# A nanobody against an Alloscardovia thiamine-binding domain protein

An aspartate on a helix, neighboured by tyrosines and arginines, marked the binding site on this target, a thiamine-binding protein domain-containing protein from Alloscardovia. All structures and binding effects here were computed predictions, and nothing was measured experimentally.

Target sequence: MNNCSIAIQVLPMKVSDYIPDIDRVIYYLQDRFPDAQVTPFETVIEGEYDECMDALRQCALIASEHGSDDIIVNAKIAYGQILTSEEKTSKFMK

Starting nanobody: QVQLVESGGGLVQPGGSLRLSCAASGFTFSEAMFNWYRQVPGQGLEWVTSITLKGYTDYADSVKGRFTVSRDNPKSTVSLQMNSLKPEDTGVYYCMAWVYEGEYEKHWGQGTQVTVSS

Numbering runs sequentially along each chain, not by an antibody scheme. The aspartate, target D31, began hydrogen-bonded to binder N35, Y37 and W98. CDR3 lay against target P20, R24 and Y27, while CDR2 reached target Q58, L61, I62 and E65. Each candidate was a mutation of the current lead, initially the starting nanobody.

## 1. E101D

E101D ranked about level with the starting design, which remained the lead. Neither acid made a lasting target contact from this CDR3 position, so shortening the side chain apparently mattered little.

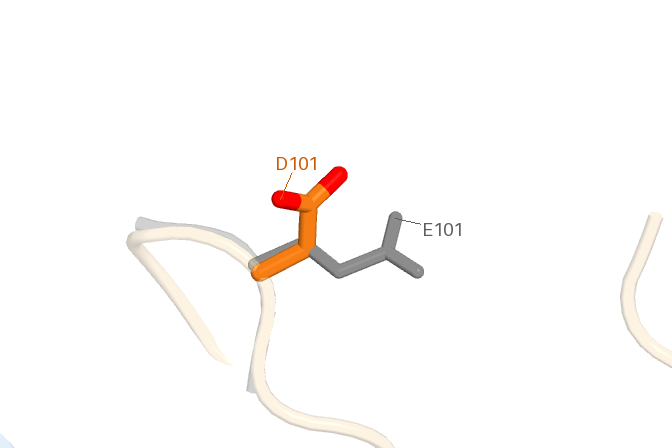
E101D, with no target residue near enough to draw; close-ups show the old side chain in gray, the new one in orange and target residues in blue. These views use one predicted model apiece and draw its polar contacts as dashes; a bond that most other predictions lack is treated as absent in the text.

## 2. M96T

M96T came out ahead in the prediction and became the current lead. The CDR3 methionine had only grazed target D31, and threonine made no consistent contact. However, binder N35 now packed against that aspartate and binder K106 formed a salt bridge with it, while binder E31 lost its hydrogen bond to target H66. The smaller residue may have let its neighbours settle around the aspartate.

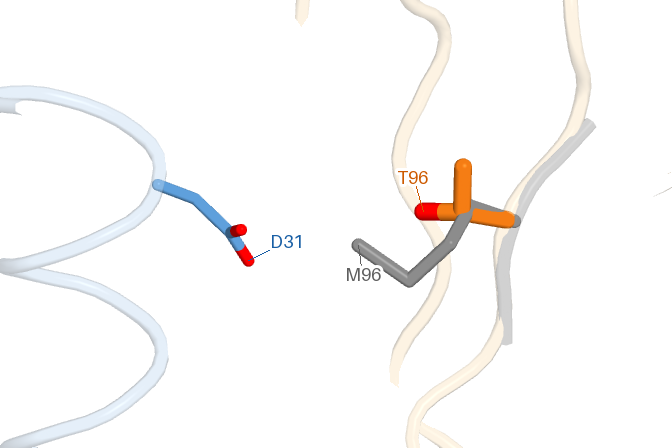
M96T beside target D31.

## 3. D58G

With D58G, predicted binding was stronger, and the mutation was kept. The CDR2 aspartate had hydrogen-bonded to target Y28 and paired with R32, but also sat near the like-charged D54. Glycine hardly reached the target. Binder M33 and T52 gained packing on target Y27 and Y28 respectively, and binder K64 switched its salt bridge from target D54 to E51. Relief of crowding and repulsion may have outweighed the lost bonds.

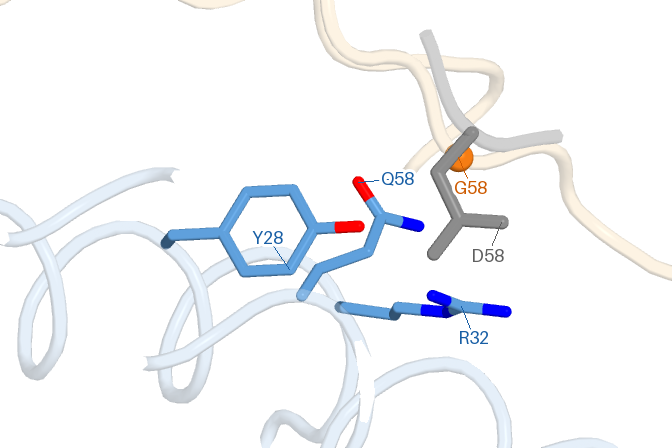
D58G with target Y28, R32 and Q58.

## 4. M33W

M33W ranked worse and was dropped. In CDR1, methionine had rested on target R24, Y27 and Y28, whereas tryptophan kept only R24 and Y27. Binder T52 also lost target Y28, and binder L53 lost R24. A rigid ring probably fitted this space less well than a flexible chain.

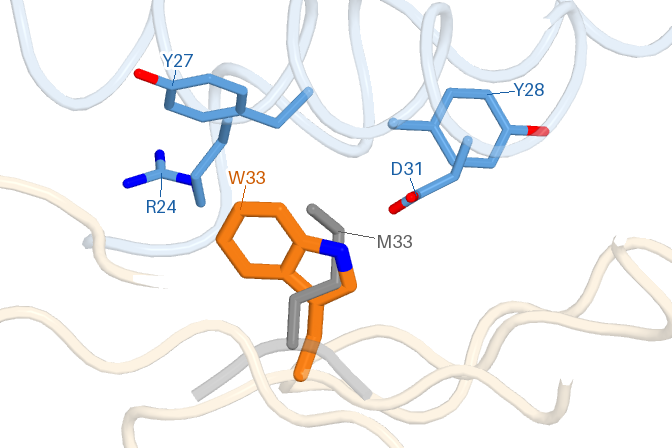
M33W among target R24, Y27, Y28 and D31.

## 5. Y104M

Predicted affinity fell sharply with Y104M, so the lead kept its tyrosine. That CDR3 residue had packed against target P20, R24 and Y27 and hydrogen-bonded to R24. Methionine lost the P20 contact and the hydrogen bond, and binder M33 and Y37 lost packing too. The broad ring and its polar tip seemed to steady the surrounding interface.

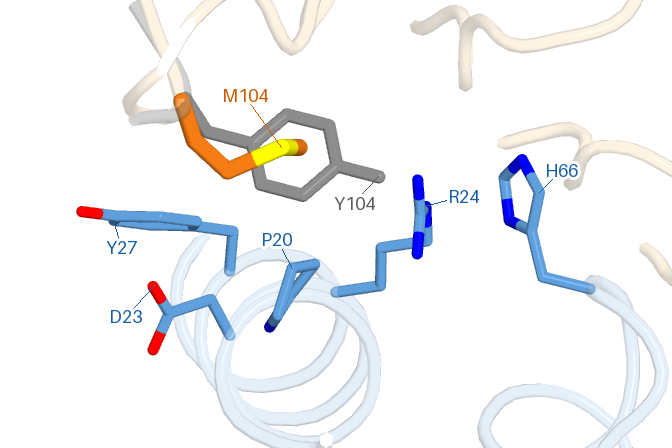
Y104M with target P20, D23, R24, Y27 and H66.

## 6. Y56E

Y56E raised predicted affinity and joined M96T/D58G in the current lead. The CDR2 tyrosine had leaned on target L61 and E65. Glutamate formed a salt bridge with target R57, hydrogen-bonded to Q58 and packed along Q58, L61 and I62. It likely suited a patch where the carbon stem could cover hydrophobic residues while the charged tip found polar partners.

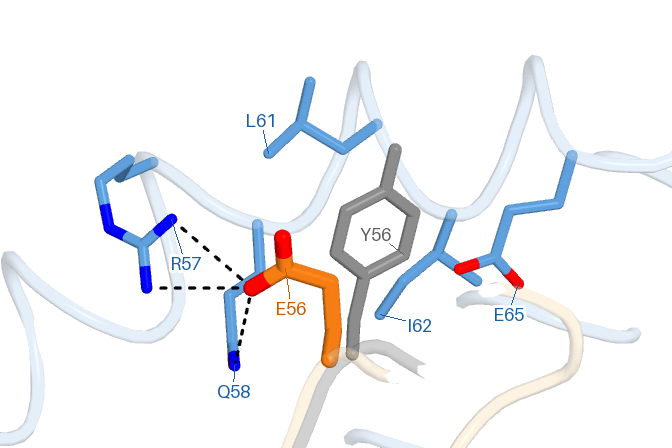
Y56E with target R57, Q58, L61, I62 and E65.

## 7. G58R

G58R came out far behind in the prediction and was discarded. Where glycine had left space, arginine made a salt bridge with target D54 but pressed against the positive R32. The salt bridge from binder E56 to target R57 disappeared, as did the backbone hydrogen bond from binder K54 to target E65. Like the original aspartate, arginine met a like charge here, which may explain why glycine outranked both.

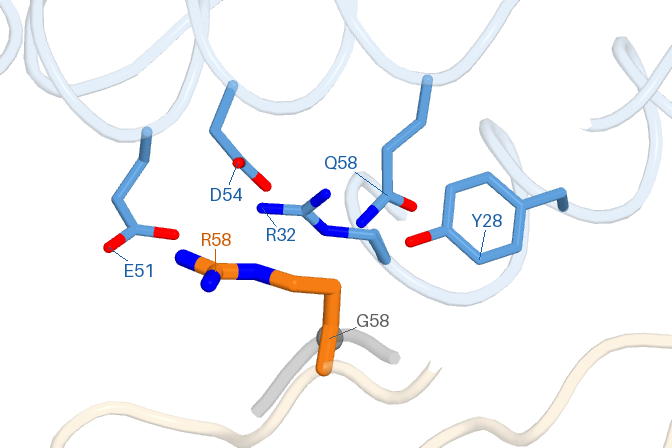
G58R with target Y28, R32, E51, D54 and Q58.

## 8. L53A

Predicted binding was much weaker with L53A, and leucine was retained. Alanine preserved the CDR2 backbone hydrogen bond to target E65 but gave up leucine's packing on R24 and E65. Binder E56 also lost its hydrogen bond to target Q58. A methyl group was probably too small to span the gap between R24 and E65.

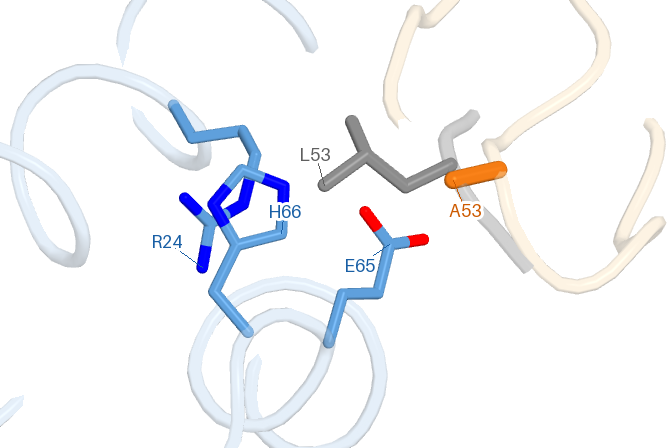
L53A with target R24, E65 and H66.

## 9. E56F

E56F ranked worse, leaving glutamate in the lead. Phenylalanine lay on target L61 and E65, much as the original tyrosine had, and could not bond to R57 or Q58. Both aromatics thus trailed glutamate, suggesting that its polar interactions supplied the advantage.

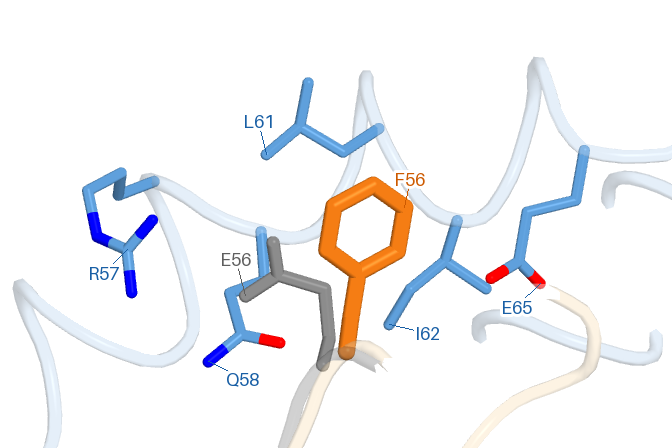
E56F with target R57, Q58, L61, I62 and E65.

## 10. Y100F

Y100F left predicted affinity essentially unchanged and was not adopted. Either ring packed against target P20 from CDR3, so the tyrosine hydroxyl appeared dispensable.

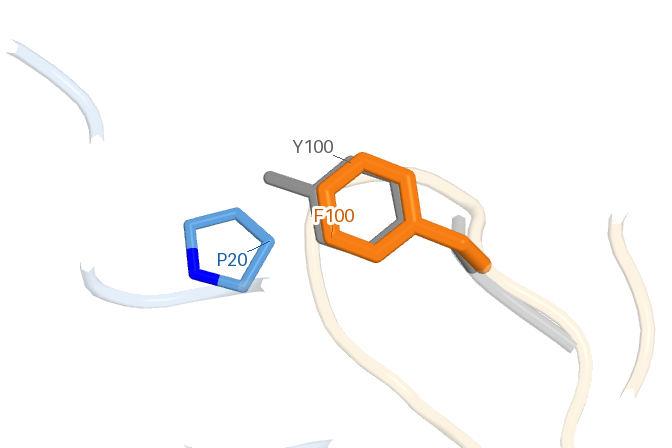
Y100F beside target P20.

## 11. Y104H

Y104H ranked far worse, and the lead stood. Histidine hydrogen-bonded to target Y27 but lost tyrosine's packing on P20, R24 and Y27, along with the hydrogen bond to R24. Binder M33, T52 and K54 shed contacts as well. Like methionine, the smaller ring seemed unable to reproduce tyrosine's combination of coverage and bonding.

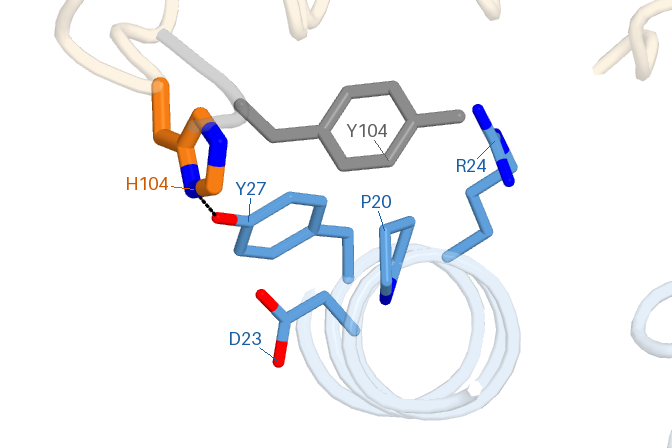
Y104H with target P20, D23, R24 and Y27.

## 12. S50I

S50I came out behind in the prediction and was set aside. Both residues touched target Y28 from CDR2, so isoleucine gained no new partner. Meanwhile binder Y37 lost packing on target D31, and binder E56 lost its hydrogen bond to target Q58. The branched side chain may have nudged the surfaces apart.

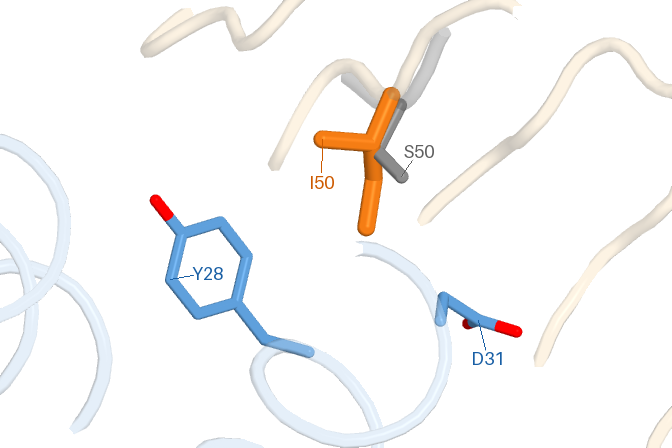
S50I with target Y28 and D31.

## 13. Y100D

With Y100D, predicted affinity dropped steeply, so tyrosine stayed. Aspartate lost the contact with target P20 and found no replacement. Binder Y104 gained packing on target D23, but binder M33 slipped off target Y27 and Y28. Since phenylalanine had been tolerated, the likely requirement was a ring against the proline.

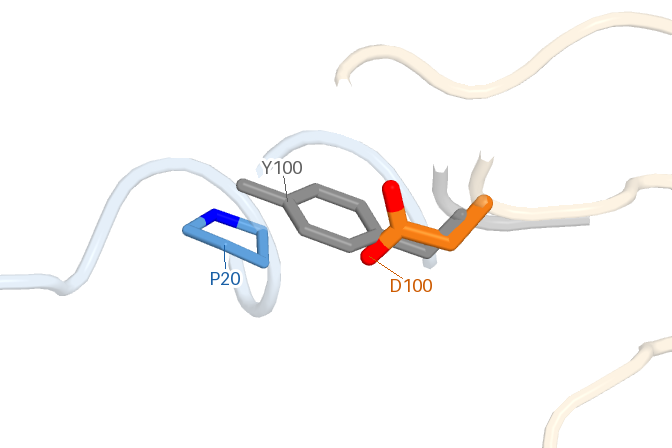
Y100D beside target P20.

## 14. K106E

K106E ranked far below the current lead and was rejected. The CDR3 lysine had formed a salt bridge with target D31. The glutamate variant gave no reliable pose, so its contacts could not be read, though placing one acid opposite another plausibly turned attraction into repulsion.

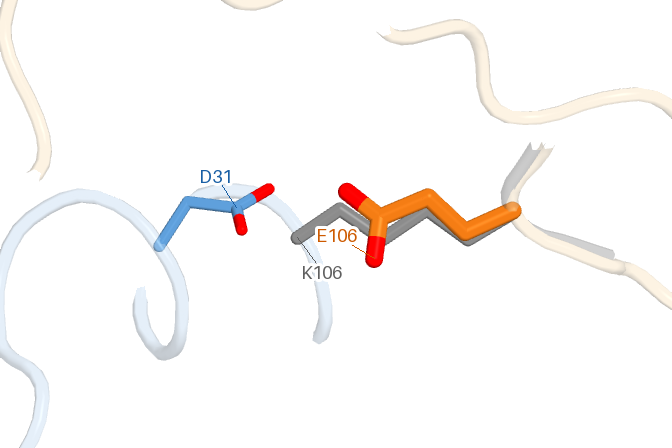
K106E near target D31, with the variant overlaid on the earlier design's pose.

## 15. G55A

G55A made no appreciable difference to predicted binding, and the lead kept glycine. Both residues only brushed target E65, and CDR2 apparently had room for the added methyl group.

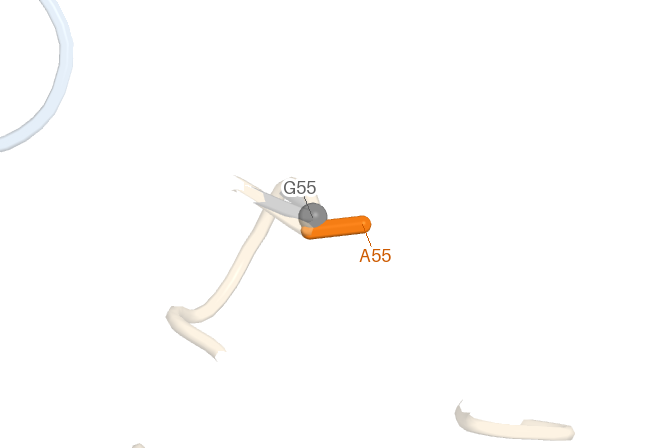
G55A, with no target residue near enough to draw.

## 16. L53P

Predicted binding was far weaker with L53P, which was not carried forward. Leucine had packed on target R24 and E65 and bonded to E65 through its backbone. The proline variant could not be placed with confidence, so any explanation is tentative. Like alanine, proline lacks leucine's reach, and it also removes the backbone NH and restricts the loop.

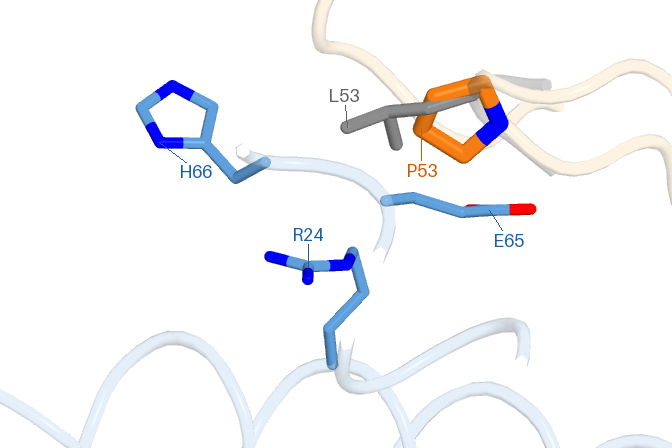
L53P with target R24, E65 and H66, the variant overlaid on the earlier design's pose.

## The resulting design and the target's preferences

The best design, Y56E/D58G/M96T, ranked far better than the start and had a confidently predicted interface.

Final nanobody: QVQLVESGGGLVQPGGSLRLSCAASGFTFSEAMFNWYRQVPGQGLEWVTSITLKGETGYADSVKGRFTVSRDNPKSTVSLQMNSLKPEDTGVYYCTAWVYEGEYEKHWGQGTQVTVSS

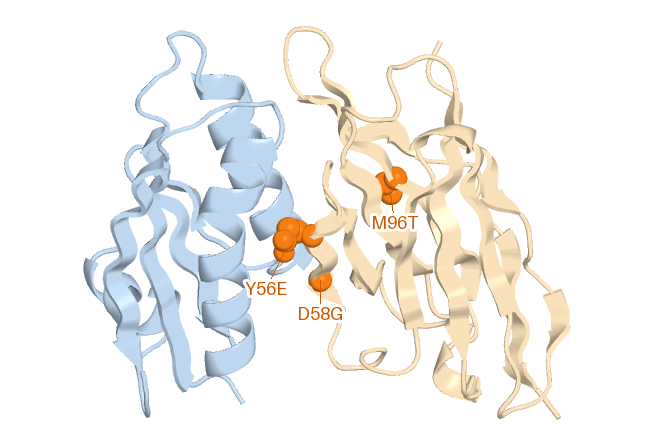
The whole final complex, with the target in pale blue, the binder in pale orange and side chains that differ from the start as orange spheres.

Around target P20, R24, Y27 and Y28, the predictions favored well-fitted packing from the binder: tyrosine at 104, an aromatic ring at 100 and flexible methionine at 33. Target D31 was served by hydrogen bonds from binder N35, Y37 and W98, which were not varied, and by a positive charge at 106, with threonine preferred to methionine at nearby 96. In CDR2, the predictions favored leucine at 53 against target R24 and E65, glutamate at 56 toward R57 and Q58, and small residues at 50 and 58. Binder positions 55 and 101 tolerated conservative changes.

The predictions argued against extra bulk at binder positions 33 and 50, either charge at 58, acids at 100 or 106, aromatics at 56, and giving up the reach of L53 or Y104.